# Editing a minibinder against a Salinisphaera orenii GAF domain protein

The starting design is a 91-residue minibinder that rests two helices against its target, a GAF domain-containing protein from Salinisphaera orenii. All structures and binding changes here are computed predictions, not measurements.

Target sequence: MDEVLEQLATAVESDDLEALVRPFLSILERVSGLESTYMTRIDTDRGIQDILFARNSGDLTVAEGLTVPWGDTLCKRALEDDVTWATDVPTRWGDSAAAGELGLVTYVNEPVTIGDDRVYGTCAARARRGCRKRPTRAA

Starting design: MKKISKKKFKKKLKEYVKEILKEYPGYSIGAKVSALLSLLAYLILIYDNNIVEFSDDEDESDEDLEEAIEFIYDKVEDFPNKNGKFIEEEN

Predicted complex (target, then binder):
């Protein structure tokens, strides 16, 4: 708890987007146990999604710096279906080649929206398994 | 563009995260994740799109500070009601 609060306090002091985002990605992984937590930027004019920052704690990897077609992303599917949390990815989006090839089970996202209708990007997390409670520091 | 106290904003941010992450009574894992994602989304807008200007002057209006934070509070309070798919946390 206190380490998280100190990380956030430091992040707010910075004007650097990376310094803000990376502590949040760590906190999200700690809270959810999801293998990959990441932030994207979307360029709707070009129809692409850029992976700006990623934290990977398991074998499933979101490649930082990767650019993908927006139309192929689970982010687009989640926005269209008005879904922020899915633990049934193979059932819900079984026709997604990207999800199937990666073996995804869980996908979570929140859009970063400017005004009512402009999506700047997403903050997201995903895993090959469901969420788990992060072990406390009891040992 | 609204001017808000950086120091007061930082204090409110800490209070908000502490509330989200409290263990007893605690929010579900899904609610915590959604609240943290919403907070991050809002902070990205503040920092990258300059929708708010930070000031070292503590005399800045508390009303503008509260407006800048209100979006985050609404997201947390709405999440459990909007998502019947979350499983309650075991004690």
């Amino acid at each position: 708890m206190d380490e998280v609060l100190e990380q956030l306090a430091t992040a707010v002091e910075s004007d650097d987007l990376e310094a803000l985002v990376r502590p949040f990605l760590s906190i999200l992984e700690r809270v959810s146990g999801l293998e990959s937590t990441y932030m994207t930027r979307i360029d709707t004019d070009r129809g692409i999604q850029d992976i700006l920052f990623a934290r990977n704690s398991g074998d499933l990897t979101v490649a930082e710096g990767l650019t993908v077609p927006w139309g192929d992303t689970l982010c687009k599917r989640a926005l269209e279906d008005d879904v922020t949390w899915a633990t049934d990815v193979p059932t819900r989006w079984g026709d997604s080649a990207a999800a199937g090839e990666l073996g995804l089970v869980t996908y979570v996202n929140e859009p970063v929206t400017i005004g009512d209708d402009r999506v700047y990007g997403t903050c997201a997390a995903r895993a090959r398994r469901g969420c788990r409670k992060r072990p406390t520091r009891a040992a | 563009m609204k001017k808000i106290s950086k120091k007061k904003f930082k204090k409110k941010l800490k209070e908000y995260v502490k509330e989200i992450l409290k263990e007893y009574p605690g929010y579900s894992i899904g609610a915590k994740v959604s609240a943290l994602l919403s907070l991050l989304a809002y902070l990205i807008l503040i920092y990258d799109n300059n929708i708010v200007e930070f000031s070292d002057d503590e005399d800045e209006s508390d009303e503008d500070l509260e407006e800048a934070i209100e979006f985050i509070y609404d997201k947390v309070e709405d999440f459990p009601n909007k998502n019947g798919k979350f499983i309650e946390e075991e004690n």

Binder helix 1 follows the target's N-terminal helix: F9 and L13 meet target V12, and K10 forms a salt bridge with target E13. Helix 2 supplies the hydrophobic center, laying L36, L37, L40, L43 and I44 across a surface that includes the target's helical L20, F24 and L28 and its strand residues M39, V112 and C123. Further along, binder D48 hydrogen-bonds to target Y120.

Each design is made from the parent sequence, meaning the best one so far. Residues belong to the binder unless marked as the target's.

## 1. S34->N

S34, in helix 2, grazes target E110. Predicted binding after S34->N is on par with that of the parent sequence, so serine stays. The longer asparagine brushes target T84 and W85 instead, apparently trading one marginal contact for another.

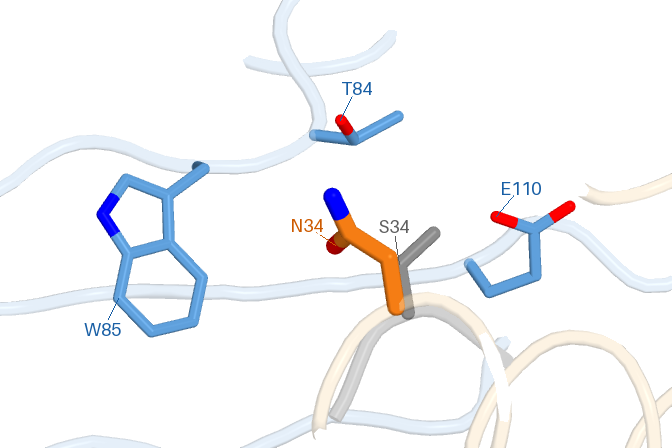
S34->N, with the old side chain in gray, the new one in orange, and target T84, W85 and E110 in blue. Only one of the repeated predictions is pictured each time, with dashes for its possible hydrogen bonds; the text counts only contacts that most of the models share.

## 2. A41->L/D48->L

In helix 2, A41 sits against target V112, and D48 hydrogen-bonds to target Y120. I'd call the pair a predicted loser for binding, and it is dropped. The binder cannot be placed on the target reliably, leaving no new contacts to read. Leucine may crowd position 41, and it cannot make the hydrogen bond at 48, but either edit could be responsible.

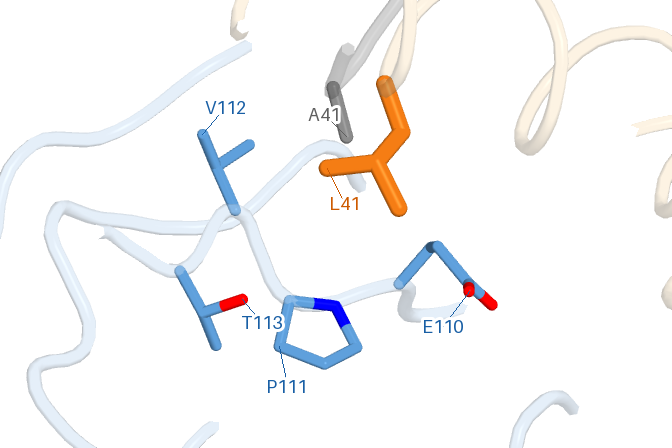
A41->L with target E110, P111, V112 and T113.

## 3. G26->K

G26, in helix 1, has no lasting contact with the target. The predicted binding outlook for G26->K is positive, and the edit is carried forward.

Lysine makes no lasting contact either, but the binder shifts, and K10 moves its salt bridge from target E13 to target D15 while hydrogen-bonding to the backbone of target E13. Replacing a flexible glycine may change how helix 1 settles, which would make the benefit indirect.

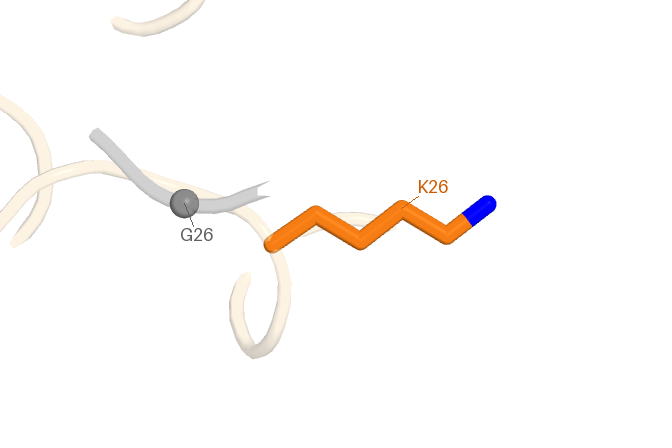
G26->K, with no target residue near enough to draw.

## 4. P25->E

P25, in helix 1, rests against target D2 and L5. Relative to the parent sequence, P25->E is predicted to reduce binding, so proline stays. Glutamate holds neither contact. It gives up the compact nonpolar ring, and its negative charge plausibly sits poorly near target D2.

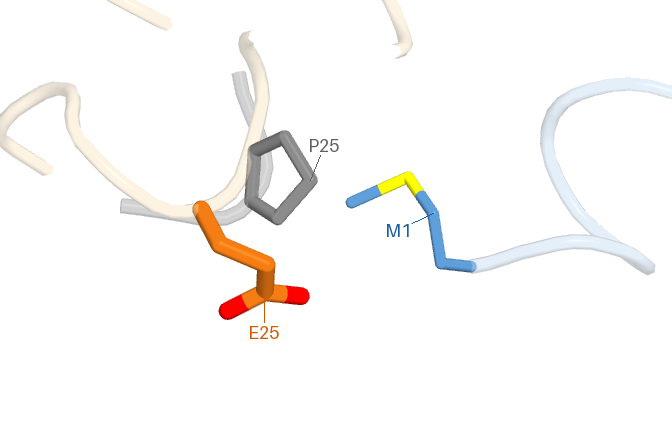
P25->E with target M1, the old binder overlaid on the new pose.

## 5. Y24->E

Neighboring Y24 lies against target V4 and L5. Modelled binding after Y24->E is worse than that of the parent sequence, and the edit is dropped. Glutamate does not engage the target, probably because a charged side chain is a poor substitute for an aromatic ring over this nonpolar patch.

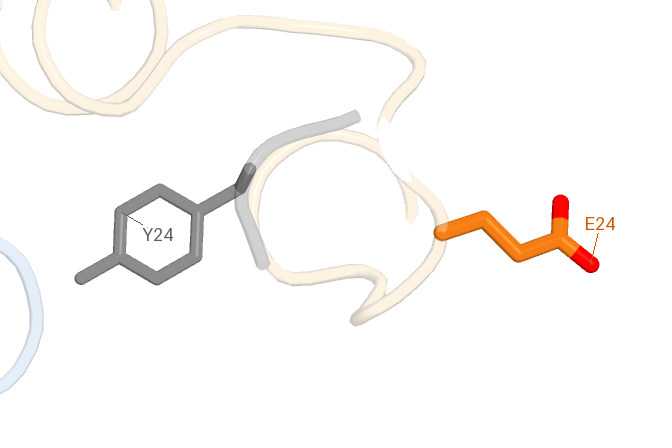
Y24->E, the old binder overlaid on the new pose, with no target residue in drawing range.

## 6. A41->G/I44->V

A41 touches target V112, while I44, a turn along helix 2, meets target L17, M39, V112 and Y120. I'd call this pair a predicted winner for binding, and both edits are kept.

G41 lightly touches target M39, V112 and C123, and V44 retains target L17 and M39. The binder shifts, bringing V17 onto target F24 and breaking the K10 salt bridge. Less bulk may let helix 2 seat more comfortably against the target's strands, though neither edit can be credited alone.

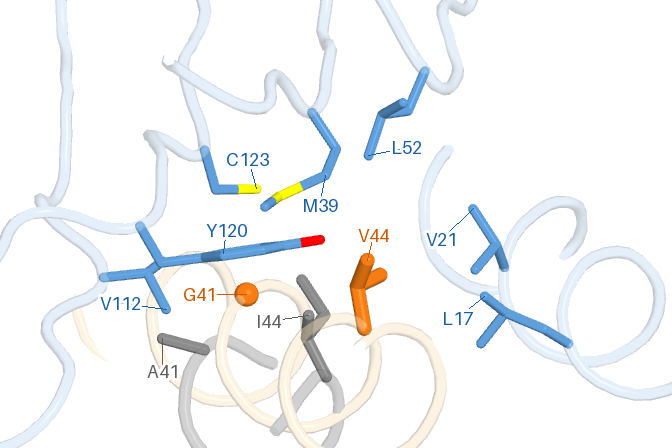
A41->G/I44->V with target L17, M39, V112, Y120 and C123.

## 7. L37->I

L37, in helix 2, contacts target L28, V108, E110, C123 and A124. The computed binding outlook for L37->I is neutral, and the parent sequence stands. Isoleucine keeps target L28, E110 and C123 but misses the others, while a shift in pose restores the salt bridge from K10 to target D15. The losses and gains may roughly cancel.

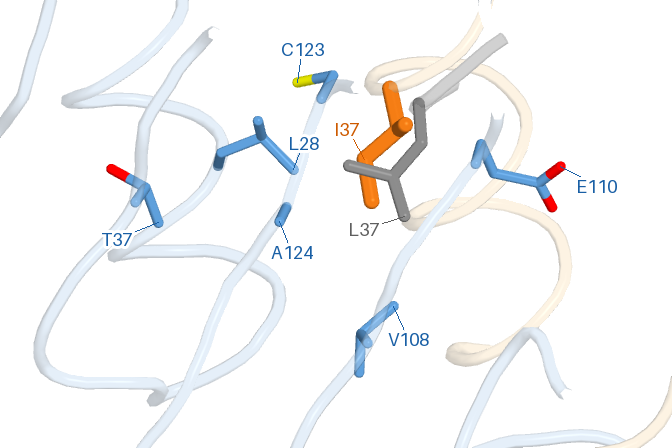
L37->I with target L28, V108, E110, C123 and A124.

## 8. N83->Y

N83 lies in a loop and makes no persistent target contact. What N83->Y does to predicted binding is improve it, so the edit joins the parent sequence.

Tyrosine just reaches target T84 and E110. The pose also moves, with K10 regaining its links to target E13 and D15, and L13 returning to target V12. The large ring may extend the interface's edge, but its contacts are so light that the repositioning could matter as much.

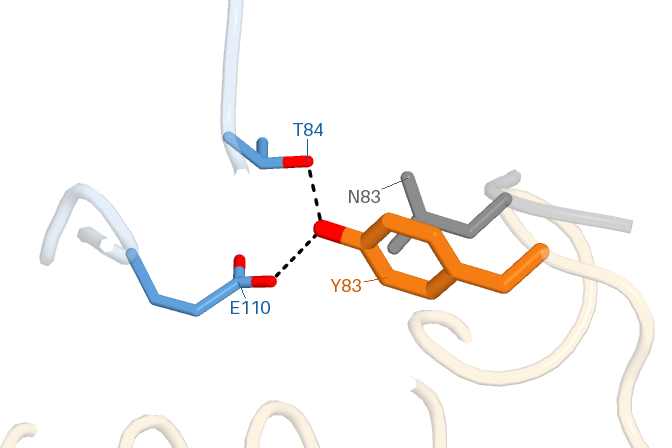
N83->Y with target T84 and E110, the old binder overlaid on the new pose.

## 9. L43->V

L43, in helix 2, lies against target L20 and F24. Predicted binding after L43->V is worse than that of the parent sequence, so leucine stays. Valine keeps target L20 but loses target F24, suggesting that this position needs leucine's length to reach the aromatic ring.

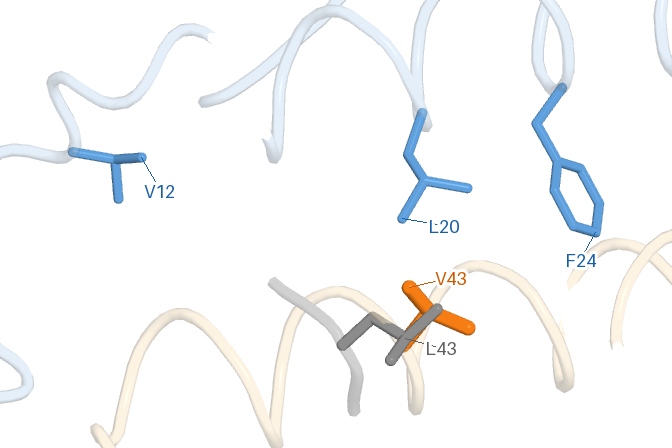
L43->V with target V12, L20 and F24.

## 10. K14->R/K32->V

K14, in helix 1, touches target A9 and forms a salt bridge with target E13. K32, in helix 2, skims target V31. On the prediction, I'd call the pair a loser for binding, and neither edit is kept.

R14 retains target A9 but loses the salt bridge despite its positive charge, and V32 still only skims target V31. Y24 also comes off target V4 and L5. These losses could explain the result, but the edits' shares are unresolved.

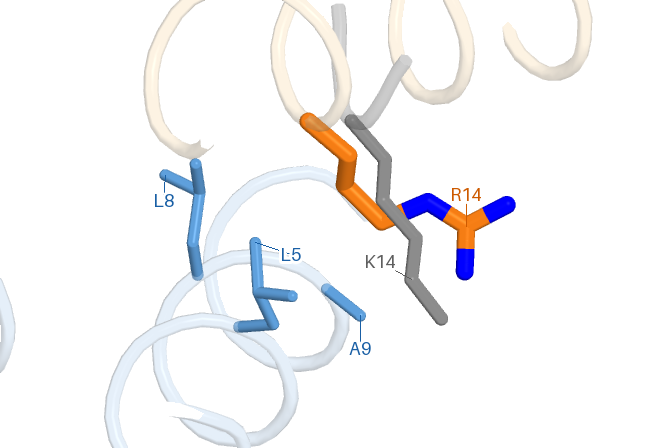
K14->R with target L5, L8 and A9, the old binder overlaid on the new pose.

## 11. G41->A/V44->I

These edits restore the starting residues. G41 has faint contact with target M39, V112 and C123, and V44 sits on target L17 and M39. The predicted binding outlook is strongly negative, far below the parent sequence, so G41 and V44 remain.

A41 presses on target V112, and I44 adds target V21, V112 and Y120. However, S34 loses a hydrogen bond to target E110, and L37 loses target A124. The extra bulk seems to gain local contacts at the expense of the fit earlier in helix 2, consistent with design 6.

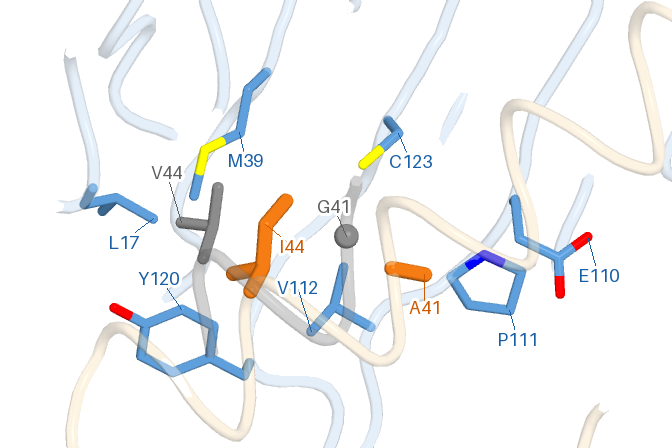
G41->A/V44->I with target L17, M39, E110, V112, Y120 and C123.

## 12. K32->T

K32 makes only glancing contact with target V31. Relative to the parent sequence, K32->T is expected to reduce binding, and it is dropped.

Threonine sits more firmly on target V31, yet Y24 leaves target V4 and L5, as in design 10. Threonine and valine both branch near the backbone, suit helices less well than lysine and remove a positive charge. Either the shape or the charge might disturb the binder's seating.

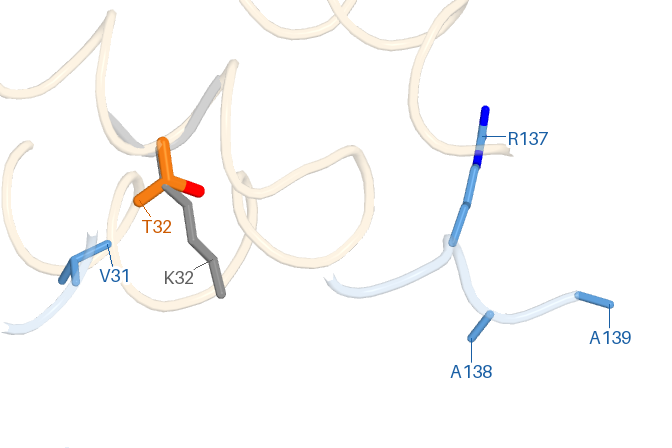
K32->T with target V31, R137, A138 and A139.

## 13. I29->T/L37->M

I29, early in helix 2, brushes target V31 and T136. L37 now contacts target L28, N109, E110, C123 and A124. Computed binding after I29->T/L37->M is better than that of the parent sequence, and both edits are carried forward.

T29 remains peripheral, grazing target V31 and R137. M37 keeps leucine's partners and adds target V108 and A125, while V44 gains target Y120 and N50 gains target I114. Flexible, unbranched methionine may follow the strand surface more closely, although its effect is not separated from threonine's.

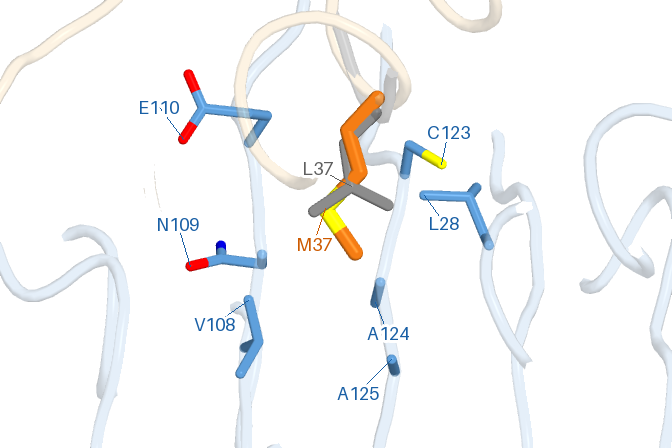
L37->M with target L28, V108, N109, E110, C123, A124 and A125.

## 14. Y24->L/E88->K

Y24 now covers target D2, V4 and L5, whereas loop residue E88 has no regular target partner. I'd call the pair a loser for modelled binding, and the parent sequence stands. Neither new residue holds a target contact, and K6 loses its hydrogen bond to the backbone of target D15. Losing the ring is a plausible cause, but this design alone cannot exclude the charge reversal.

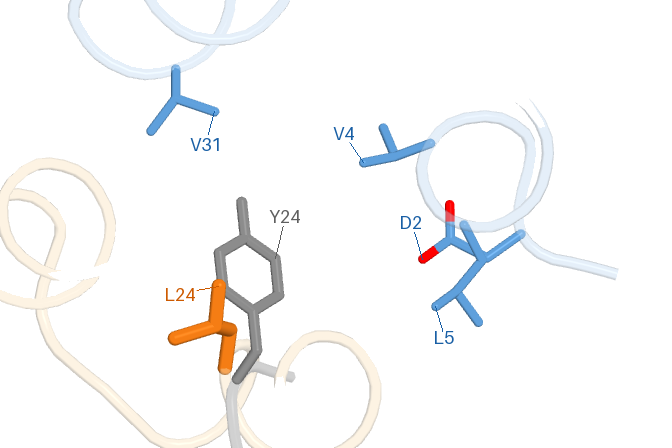
Y24->L with target D2, V4, L5 and V31.

## 15. K82->R/E90->Q

Both are loop positions: K82 lightly touches target D82 and T84, and E90 has no stable target contact. The predicted binding outlook is neutral, so neither edit is adopted. R82 grazes target T84 and R137, Q90 stays unengaged, and N50 loses target I114 and Y120. Neither new side chain appears to add a firm hold.

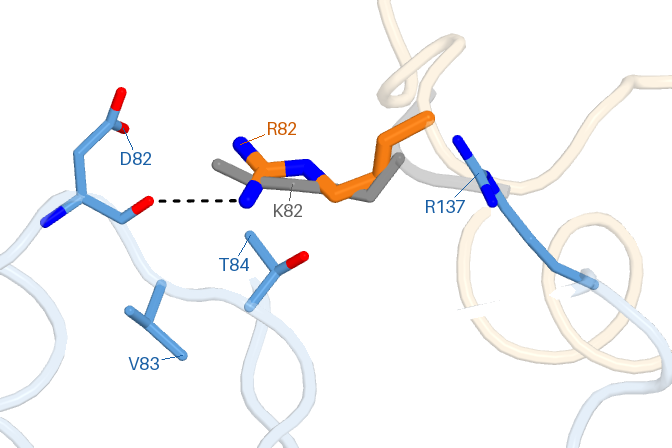
K82->R with target D82, V83, T84 and R137.

## 16. K82->R

Here K82, with its light contacts to target D82 and T84, is edited alone. What this does to predicted binding is reduce it, so lysine stays. Arginine finds no lasting partner, and N50 loses target I114. Comparison with design 15 suggests that E90->Q offsets a cost of arginine, but the contacts do not show how.

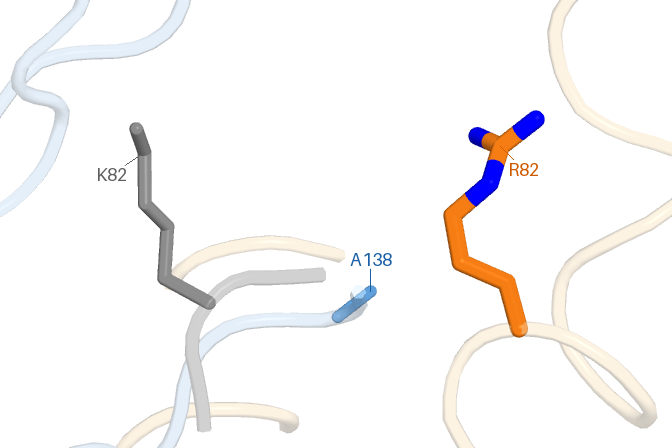
K82->R with target A138, the old binder overlaid on the new pose.

## 17. V17->G

V17, within helix 1, rests on target A9. Expected binding after V17->G is worse than that of the parent sequence, and valine is retained. Glycine loses that contact, and K14 no longer lies against target E13. Removing the side chain gives up nonpolar surface and may also loosen the helix.

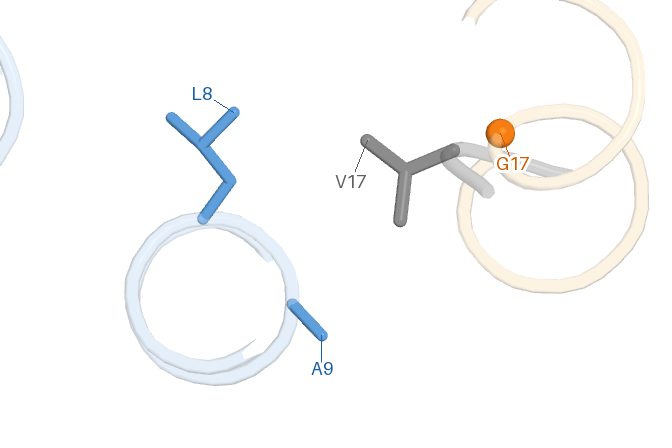
V17->G with target L8 and A9.

## 18. Y24->L

Y24, lying over target D2, V4 and L5, is now edited with E88 unchanged. I'd call Y24->L a predicted loser for binding, and tyrosine stays.

Leucine again fails to hold the target, and K6 again loses its hydrogen bond, so this edit is costly even without E88->K. Since both glutamate and leucine fall short, the position probably needs tyrosine's reach and broad ring, beyond simple hydrophobicity.

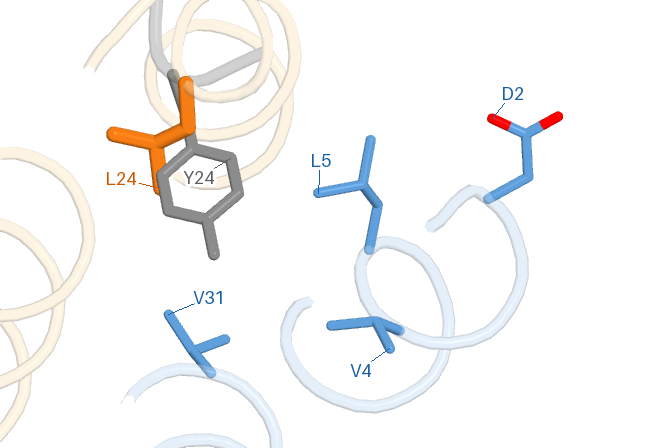
Y24->L with target D2, V4, L5 and V31.

## 19. L36->M/L40->M

In helix 2, L36 contacts target L8, L28 and V31, and L40 contacts target V21, F24 and L25. The modelled binding outlook is negative, and both leucines stay.

M36 exchanges target V31 for target I27, and M40 adds target M39 and C123. Meanwhile, K6 loses its hydrogen bond and Y24 loses target D2 and L5. The longer side chains may nudge helix 1 out of position, though neither can be singled out.

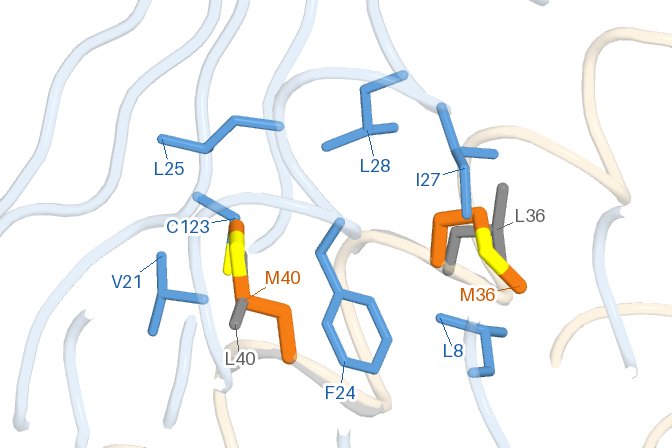
L36->M/L40->M with target L8, V21, F24, L25, I27, L28 and C123.

## The final design

The best overall is design 13, which carries G26->K/I29->T/L37->M/A41->G/I44->V/N83->Y. It is predicted to bind far better than the starting design, and its interface is modelled with confidence.

Final sequence: MKKISKKKFKKKLKEYVKEILKEYPKYSTGAKVSALMSLLGYLVLIYDNNIVEFSDDEDESDEDLEEAIEFIYDKVEDFPNKYGKFIEEEN

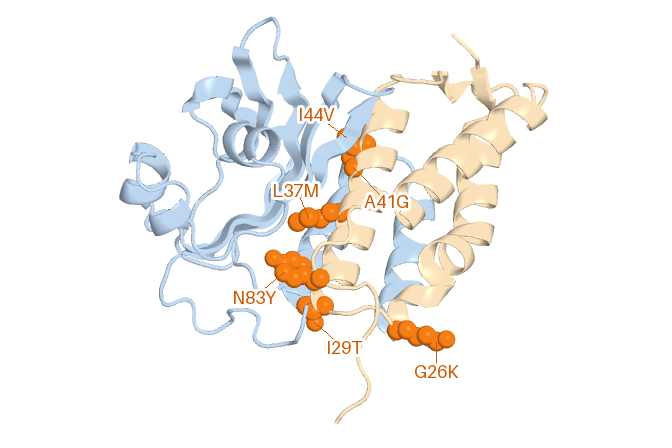
The final complex, with the target in pale blue, the binder in pale orange and side chains that differ from the start as orange spheres.

## What this target wants from a binder

The predictions favor a hydrophobic helix 2 with carefully matched side-chain sizes. Leucines at 36, 40 and 43 cover the target's helical surface around F24 and L28. Methionine at 37, introduced together with T29, reaches along the target's strands. Glycine at 41 and valine at 44 are favored as a pair, even though larger residues can touch more of the target.

On helix 1, they favor valine at 17, tyrosine at 24 and proline at 25 against the target's N-terminal region, with lysine over glycine at 26. Polar contacts surround this core in the final model: K10, K14 and K18 pair with target D15, E13 and E6, respectively, S34 hydrogen-bonds to target E110, and D48 engages target R41 and Y120. Y42 and K75 hydrogen-bond to target T113, and loop residue Y83 lies against target W85 and hydrogen-bonds to its backbone.

The predictions disfavor enlarging 41 and 44 together, placing leucines at both 41 and 48, or placing methionines at both 36 and 40. They also weigh against shortening 17 or 43, removing the rings at 24 or 25, threonine at 32, and arginine alone at 82. Overall, they favor side chains that keep both helices seated over those that add contacts at one position while losing them elsewhere.